Designing an antibody against the ASC pyrin domain

A tyrosine flanked by two glycines sits in a loop of our target, the pyrin domain of human ASC (apoptosis-associated speck-like protein containing a CARD). What should an antibody offer such a site?

The target sequence is: MGRARDAILDALENLTAEELKKFKLKLLSVPLREGYGRIPRGALLSMDALDLTDKLVSFYLETYGAELTANVLRDMGLQEMAGQLQAATHQ

The starting antibody Fv is: VH: QITLKESGPTLVKPTQTLTLTCTFSGFSLSTDGMGVSWIRQPPGKALEWLASIWYDDDKRYNPSLKSRLTVTKDTSKNQVVLTMTNMDPVDTATYYCARNRGLIMDYWGQGTLVTVSS VL: DIQMTQSPSSLSTSVGDRVTITCRASQDISKFLAWYQQKPGKAPKLLIYDADILESGVASRFSGSGSGTDFTFTISSLQPEDVATYFCQQYLSLPPTFGQGTKLEIK

Backbone model:
Amino acid sequence: MGRARDAILDALENLTAEELKKFKLKLLSVPLREGYGRIPRGALLSMDALDLTDKLVSFYLETYGAELTANVLRDMGLQEMAGQLQAATHQ
Amino acid sequence: QITLKESGPTLVKPTQTLTLTCTFSGFSLSTDGMGVSWIRQPPGKALEWLASIWYDDDKRYNPSLKSRLTVTKDTSKNQVVLTMTNMDPVDTATYYCARNRGLIMDYWGQGTLVTVSS
Amino acid sequence: DIQMTQSPSSLSTSVGDRVTITCRASQDISKFLAWYQQKPGKAPKLLIYDADILESGVASRFSGSGSGTDFTFTISSLQPEDVATYFCQQYLSLPPTFGQGTKLEIK
């Protein structure tokens, strides 16, 4: 289990149910780097934080998955949480 | 068990169109968010990425070859097809298909050598 | 396109030795770099991605490091079955591009 995977999970587990729902909705439309696929809406909406972490890492790999997660958190106005995630994965 | 296998002609004449089929098992392009890429390796040279196709039918091509390449999929058959027009002797290479996880190729087919010669 | 340059082109060393191979990108690629092993007549095998993450099932003697433009692949103690060509791949941007490879042999 890598440092980035643990950081993503920690961030997502600290979201409220409403925040996690908003995170999923924002993830559906977030700009992706060229060549990456979007997680299908049907699969995404039923995921808990653990499932979502596994999916982010499987679709985007650890480094980009963490970057993308931080970007979505920032877009939600959760700047401190996004910063903590980035700091944890920089190591 | 994830496997991929390339099939098609091994000898092609200059100017002809090459069609290669990748048949895979152990994953699906309909549900897993995966992609399949075509990569070639000319004898003694570096690998060169040709094209990728993803579960949602997104397609990307090497810009230097884009006018000659078409990639398609048949999800029900677990197949991806590469077509490359106007073949030339410099296109002689081993052609691989591989599964994309993100933008890395985590499972590769055995490859098929395609020789372009009169 | 981002160019990947490997060094050395070939390397001959003894069982048990530490092996180091480098890869340089023509621009900053962050950690978006993978290492592959290709044995003669075989398909490439993914060993390392994101510069330093070991693929599942890969032996722990293999490791990677680096970020930005300079990357290192290490075999801590060379084994006979490690005879292969090793190459890097960047995936910051399309087209993904590969190093020319380093052929590793046993003395």

Each effect rests on a model's judgment of the interface, so structures and outcomes are computed, not measured. Numbering is sequential along each chain. Antibody residues are marked heavy or light, and unmarked residues belong to the target.

Our tyrosine is Y36, in a loop running from R33 to P40. At the start, heavy CDR-H2 lies along this loop, heavy CDR-H3 reaches between Y36 and L61, and the light chain covers L61 to Y64 while also meeting R33 and E34.

1. What happens with G to D at heavy position 33, G to H at heavy position 102 and F to Y at light position 32? Computed binding goes down sharply. Both glycines only graze the target, whereas heavy D33 rests on F59 and heavy H102 meets Y36, F59 and target Y60. Light Y32 trades R33 for a hydrogen bond to E67. But heavy W54 and heavy R101 lose contacts with G35 and L61 respectively, so the added bulk may displace its neighbors.

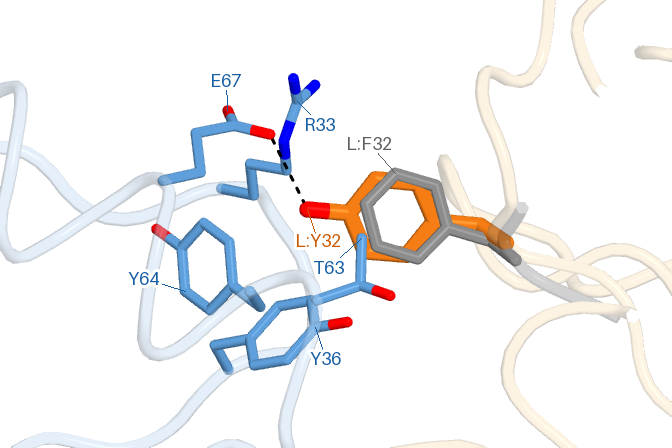
F to Y at light position 32 near target R33, Y64 and E67, with the old side chain gray, the new one orange and target residues blue. Here and below, any dashes link polar atoms that lie close in one sampled model; only those that persist from model to model count as bonds in the text.

2. How about G to Y at heavy position 102, L to Q at heavy position 103 and K to T at light position 31? This mutant comes out far behind the start in the prediction, and cannot be placed reliably. Heavy L103 had covered G35 and Y36. A polar replacement beside a bulky new ring may spoil the fit of CDR-H3.

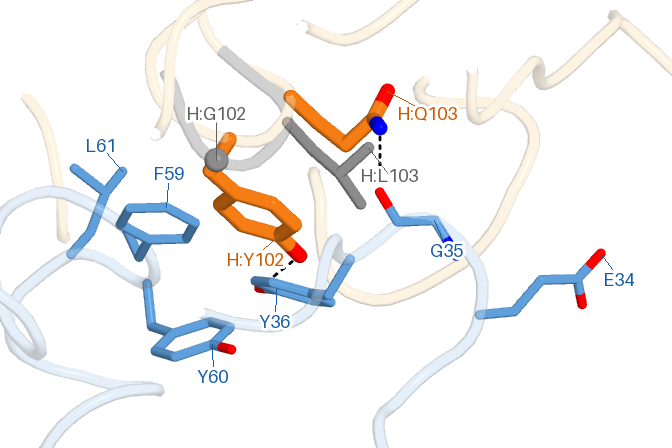
G to Y at heavy position 102 and L to Q at heavy position 103, with target G35, Y36 and L61.

3. What follows from D to I at heavy position 32, R to S at heavy position 101 and F to H at light position 32? The mutant greatly underperforms the start in silico, again with an uncertain placement. Heavy R101 had leaned on L61, and light F32 on R33, T63 and Y64. Serine and histidine plausibly offer too little nonpolar surface in their place.

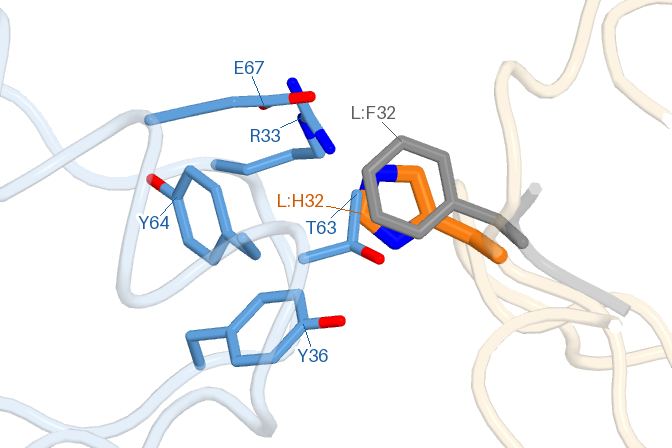
F to H at light position 32, with target R33, T63 and Y64.

4. And D to Y at heavy position 32, W to T at heavy position 54 and G to L at heavy position 102? The combination is expected to hurt. Heavy Y32 reaches P40 and A43, and heavy L102 settles among Y36, F59, target Y60 and L61. Yet heavy L103 leaves G35 and Y36, and the short threonine loses the tryptophan's hydrogen bond to the G35 backbone. New contacts apparently fail to repay the old.

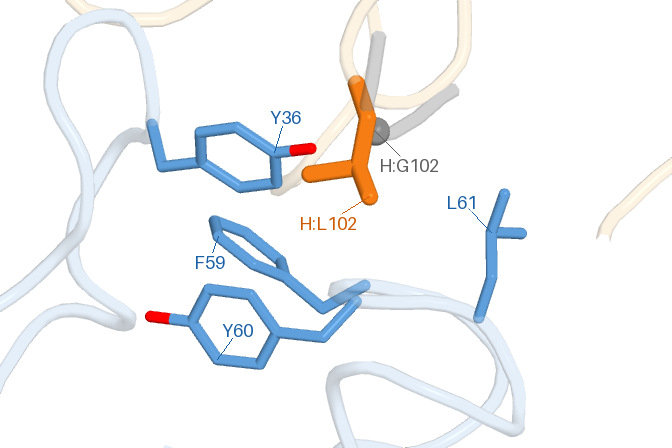
G to L at heavy position 102, with target Y36, F59, Y60 and L61.

5. What do R to T at heavy position 60 and I to D at light position 53 do? Computed binding stays about level, and we keep the start. Heavy T60 gives up E34, while light D53 puts a negative charge beside E62, where isoleucine had rested. Both look costly, and although light L94 gains G35, the contacts do not really explain the tolerance.

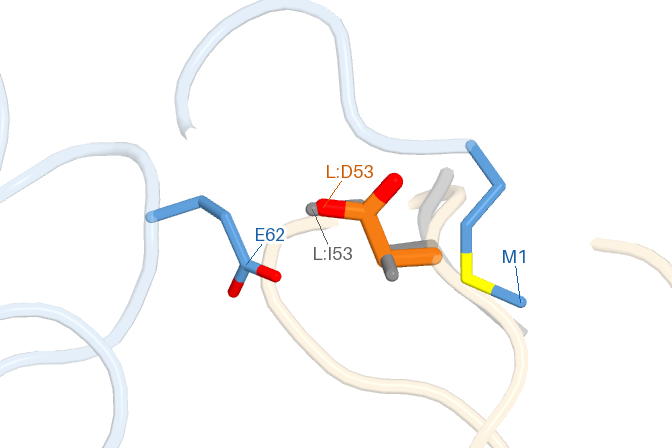
I to D at light position 53, with target M1 and E62.

6. Where would you place W to Q at heavy position 54, G to V at heavy position 102 and I to K at light position 53? This mutant comes out behind the start in the prediction. Light K53 stays against E62, and heavy V102 meets Y36, target Y60 and L61. However, heavy Q54 and heavy L103 lose hold of the loop. As in mutant 4, the missing tryptophan or a crowded CDR-H3 could be responsible.

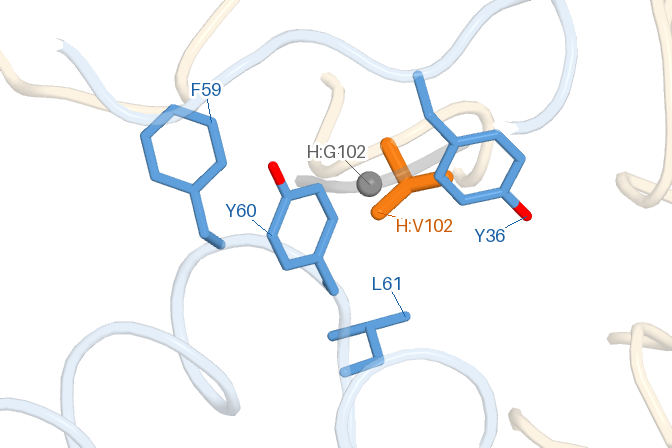
G to V at heavy position 102, with target Y36, Y60 and L61.

7. What of Y to W at heavy position 55, L to P at heavy position 103 and Y to F at light position 91? The mutant outperforms the start in silico and becomes the best design so far. Heavy W55 retains P40 and the hydrogen bond to the R38 backbone. Heavy P103 exchanges G35 for L61 while keeping Y36, light F91 stays on L61, and the light L94 backbone gains a hydrogen bond to E34. A less polar surround may suit L61, though no single mutation can take the credit.

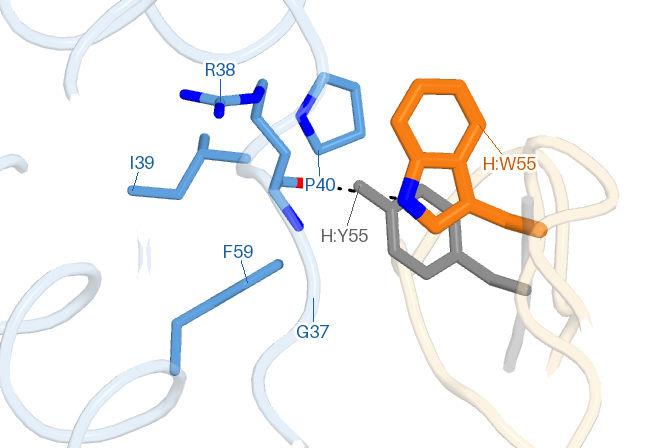
Y to W at heavy position 55, with target G37, R38 and P40.

8. From there, what do you expect of G to A at heavy position 102 with P to L at heavy position 103? Computed binding goes down. Heavy A102 picks up Y36 and L61, but heavy L103 surrenders those same partners for G35. Light F32 also leaves T63, and light L94 loses its hydrogen bond to E34, suggesting that the disturbance spreads to the light chain.

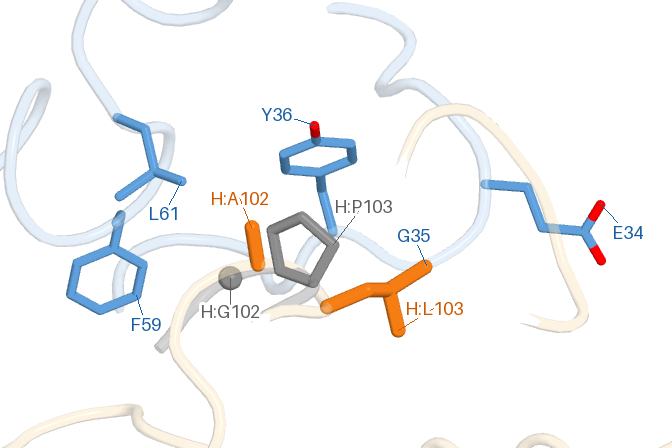
G to A at heavy position 102 and P to L at heavy position 103, with target G35, Y36 and L61.

9. What if G to A at heavy position 102 comes with L to W at light position 92? The pair is expected to help slightly, and both mutations are carried forward. Heavy A102 touches L61. In CDR-L3, light W92 lies against R33, which leucine only brushed, and hydrogen-bonds to it through the backbone. A broad ring suits arginine's flat, charged end, perhaps offsetting the loss of R38 and P40 by heavy W55.

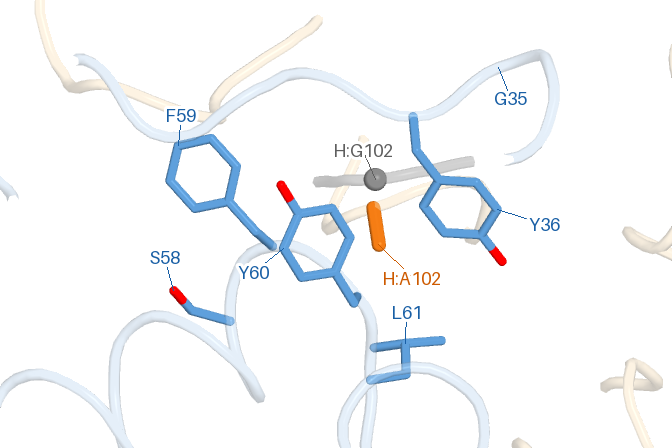
G to A at heavy position 102, with target Y36, F59 and L61.

10. How do R to Y at heavy position 60, P to L at heavy position 103 and M to F at heavy position 105 fare? The prediction hardly moves, so mutant 9 stays. Heavy Y60 covers E34 and G35, which arginine only skimmed, heavy L103 adds G35, and heavy W54 regains its hydrogen bond there. Heavy F105 makes no lasting target contact. Losses elsewhere, including heavy D32 leaving P40 and F59, may cancel the gains.

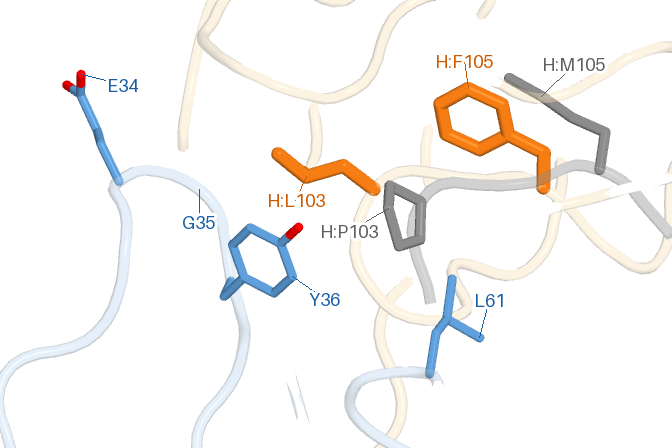
P to L at heavy position 103 and M to F at heavy position 105, with target G35, Y36 and L61.

11. And R to Y at heavy position 60 and P to L at heavy position 103, now with P to L at light position 96? This mutant comes out slightly ahead in the prediction and becomes the best design so far. Heavy W54, heavy Y60 and heavy L103 engage the loop as in mutant 10. Light position 96 holds no steady target contact before or after, so the small difference may be indirect, perhaps through packing within the antibody.

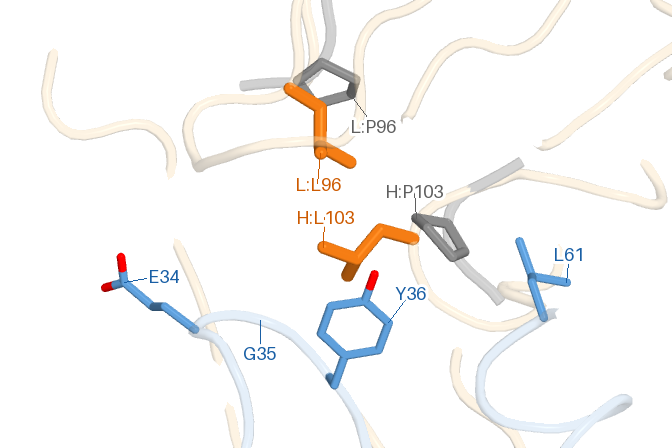
P to L at both heavy position 103 and light position 96, with target E34, G35 and Y36.

12. What comes of L to I at heavy position 103, K to R at light position 31 and W to L at light position 92? Computed binding is essentially unchanged, and none is kept. Heavy I103 covers G35 and Y36 as its isomer did, and light R31 reaches M1. Light L92 largely releases R33, but light F32 takes it up, which may compensate.

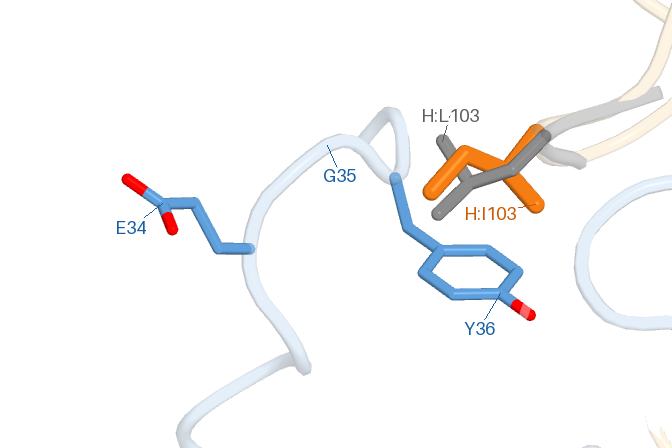
L to I at heavy position 103, with target E34, G35 and Y36.

13. What about W to L at heavy position 54, L to M at heavy position 103 and F to K at light position 32? These are expected to hurt badly, and no dependable placement emerges. Leucine's side chain cannot replace the tryptophan's hydrogen bond to G35, and lysine brings a charge where a ring had rested on T63 and Y64. Losing both aromatics is a plausible cause, though the methionine cannot be cleared.

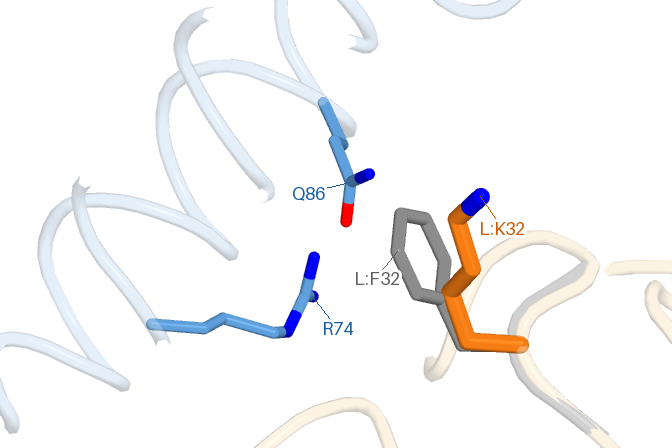
F to K at light position 32, with the old binder laid onto the new pose near target R74 and Q86.

14. How does D to L at heavy position 32 with W to Q at light position 92 compare? It runs about even with mutant 11 in silico and is not kept. Heavy L32 reaches P40, K55 and F59, where aspartate only grazed F59, and light Q92 hydrogen-bonds to R33 instead of lying against it. Heavy W54 loses its hold on G35 through G37, so one grip seems to replace another.

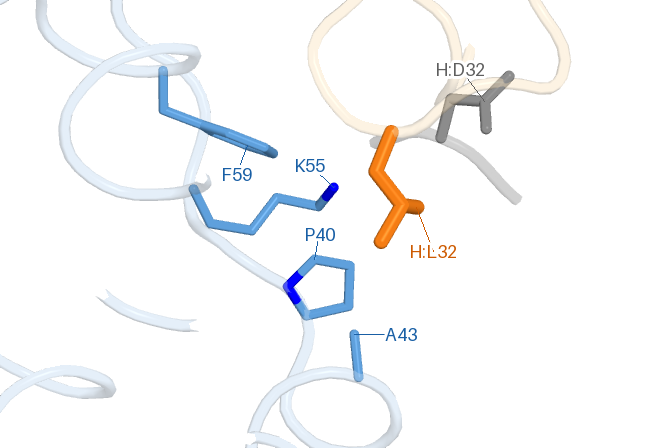
D to L at heavy position 32, with target P40, K55 and F59.

15. What would M to I at heavy position 34, Y to K at heavy position 60 and A to G at heavy position 102 do? Predicted binding holds roughly steady, and mutant 11 remains. Heavy I34 has no regular target partner, heavy K60 mostly releases E34 and G35, and heavy G102 loses alanine's packing and backbone hydrogen bond to F59. Heavy D32 gains P40 and F59, possibly balancing this.

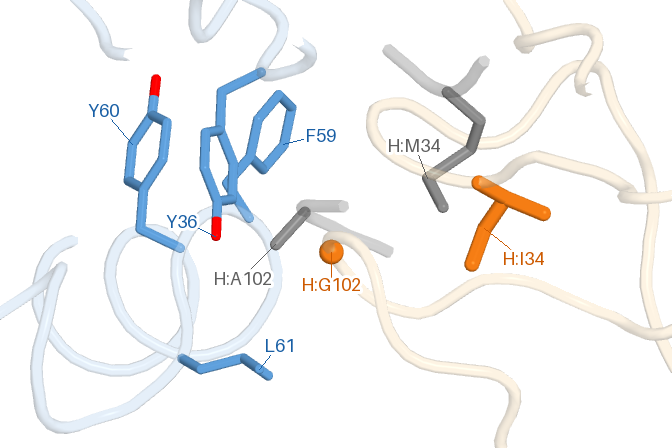
A to G at heavy position 102 and M to I at heavy position 34, with target Y36, F59 and L61.

16. Where do W to Y at heavy position 55, Y to R at heavy position 60 and W to L at light position 92 take us? The mutant underperforms the best design so far in silico. Heavy Y55 still hydrogen-bonds to the R38 backbone but leaves P40. Heavy R60 forms a salt bridge with E34, and the light L92 backbone bonds to R33, while heavy W54 loses its loop contacts. Polar links may be worth less here than the combined aromatic packing.

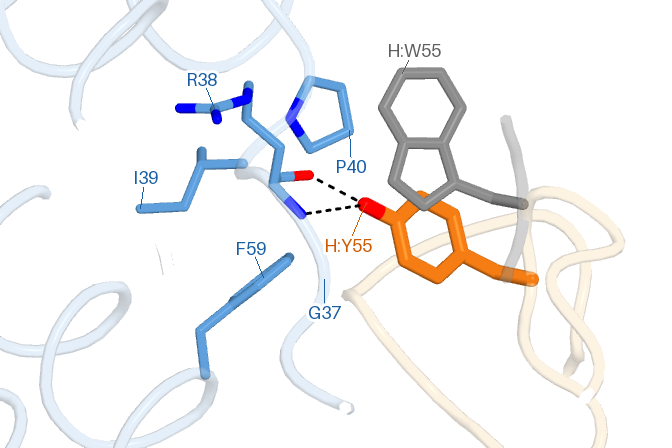
W to Y at heavy position 55, with target G37, R38, P40 and F59.

17. And if Y to R at heavy position 60 and W to L at light position 92 accompany A to H at heavy position 102? Computed binding goes down steeply. Heavy H102 hydrogen-bonds to the G37 and F59 backbones but abandons target Y60 and L61. Heavy R60 again pairs with E34, and heavy W54 again slips. Mutant 16 shares the other two mutations and suffers less, which casts suspicion on the histidine.

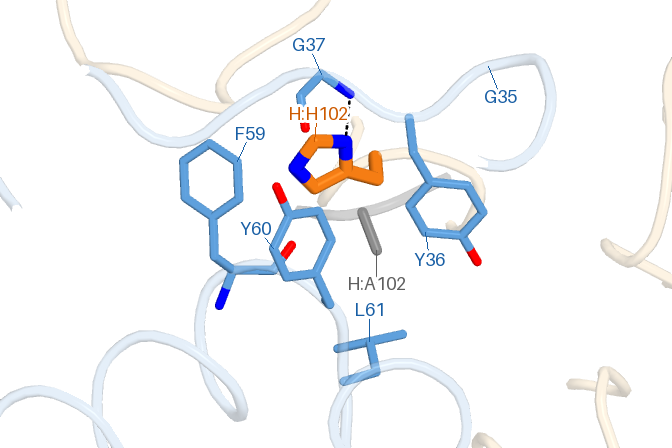
A to H at heavy position 102, with target Y36, G37, F59 and L61.

18. What do you make of G to F at heavy position 33, A to W at heavy position 102 and L to F at heavy position 103? The mutant comes out far behind in the prediction. Heavy F33 spreads over P40, A43, K55 and F59. Heavy W102 extends to Y64 but loses the backbone hydrogen bond with F59, heavy F103 loses Y36, and heavy W54 loses its grip. Crowding around Y36 is a likely explanation.

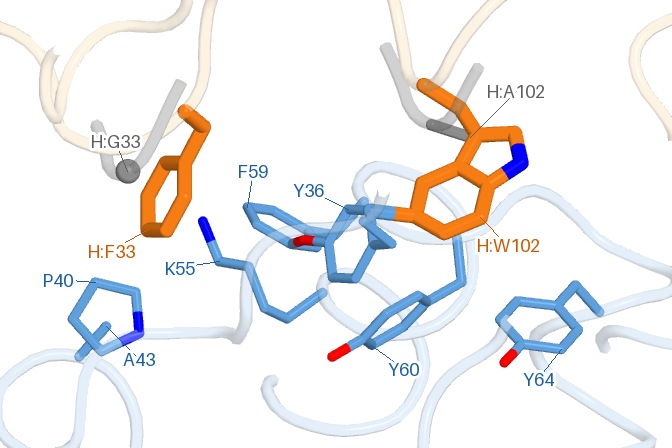
A to W at heavy position 102 and G to F at heavy position 33, with target Y36, P40, F59 and Y64.

19. What happens with G to W at heavy position 33, R to I at heavy position 101 and I to Y at light position 53? Computed binding scarcely changes, and none is kept. Heavy W33 covers the same patch as heavy F33 did, heavy I101 retains L61, and light Y53 keeps E62 while adding M1. Bulk at heavy position 33 thus seems tolerable, pointing to CDR-H3 as the trouble in mutant 18.

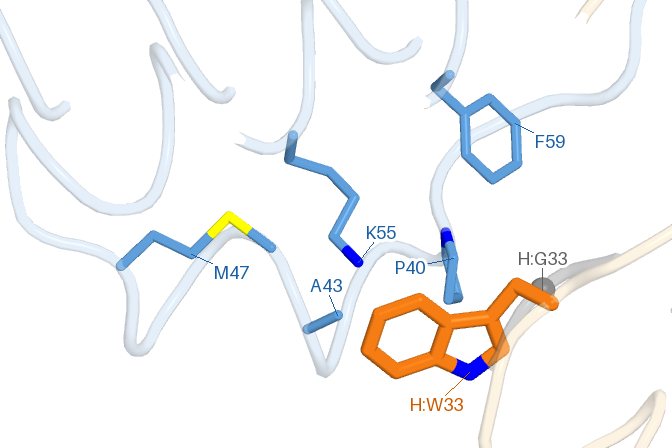
G to W at heavy position 33, with target P40, A43, K55 and F59.

The best design overall is mutant 11, which far outperforms the start in silico and has a confidently predicted interface. Its new residues are heavy W55, heavy Y60, heavy A102, light F91, light W92 and light L96.

Its sequence is: VH: QITLKESGPTLVKPTQTLTLTCTFSGFSLSTDGMGVSWIRQPPGKALEWLASIWWDDDKYYNPSLKSRLTVTKDTSKNQVVLTMTNMDPVDTATYYCARNRALIMDYWGQGTLVTVSS VL: DIQMTQSPSSLSTSVGDRVTITCRASQDISKFLAWYQQKPGKAPKLLIYDADILESGVASRFSGSGSGTDFTFTISSLQPEDVATYFCQQFWSLPLTFGQGTKLEIK

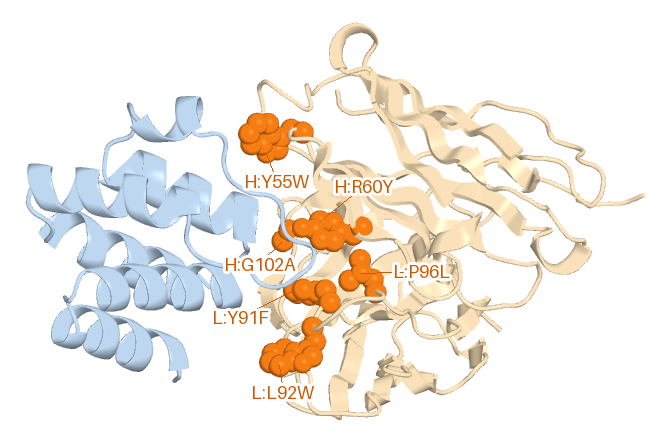
The whole final complex, with the target pale blue, the binder pale orange and side chains that differ from the start as orange spheres.

So what does this target want? Along the loop around Y36, the predictions favor aromatics that lie against the chain or hydrogen-bond to its backbone: heavy W54 at G35 to G37, heavy W55 at R38 and P40, heavy Y60 at E34 and G35, and light W92 at R33. The last two can be replaced in some combinations. Around L61 they favor nonpolar packing from heavy I104, light Y49 and light F91, with light F32 against T63 and Y64. Light D50 supplies hydrogen bonds nearby but is never varied.

Between Y36 and L61, the predictions favor alanine or glycine at heavy position 102, beside leucine, isoleucine or proline at heavy position 103, depending on the neighbors. They argue against anything larger than alanine at heavy position 102 and against replacing heavy W54 or light F32, since every such mutant falls behind, though always with other mutations present. Extra contact with the P40 and F59 patch brings no net predicted gain, so the close fit around Y36 comes first.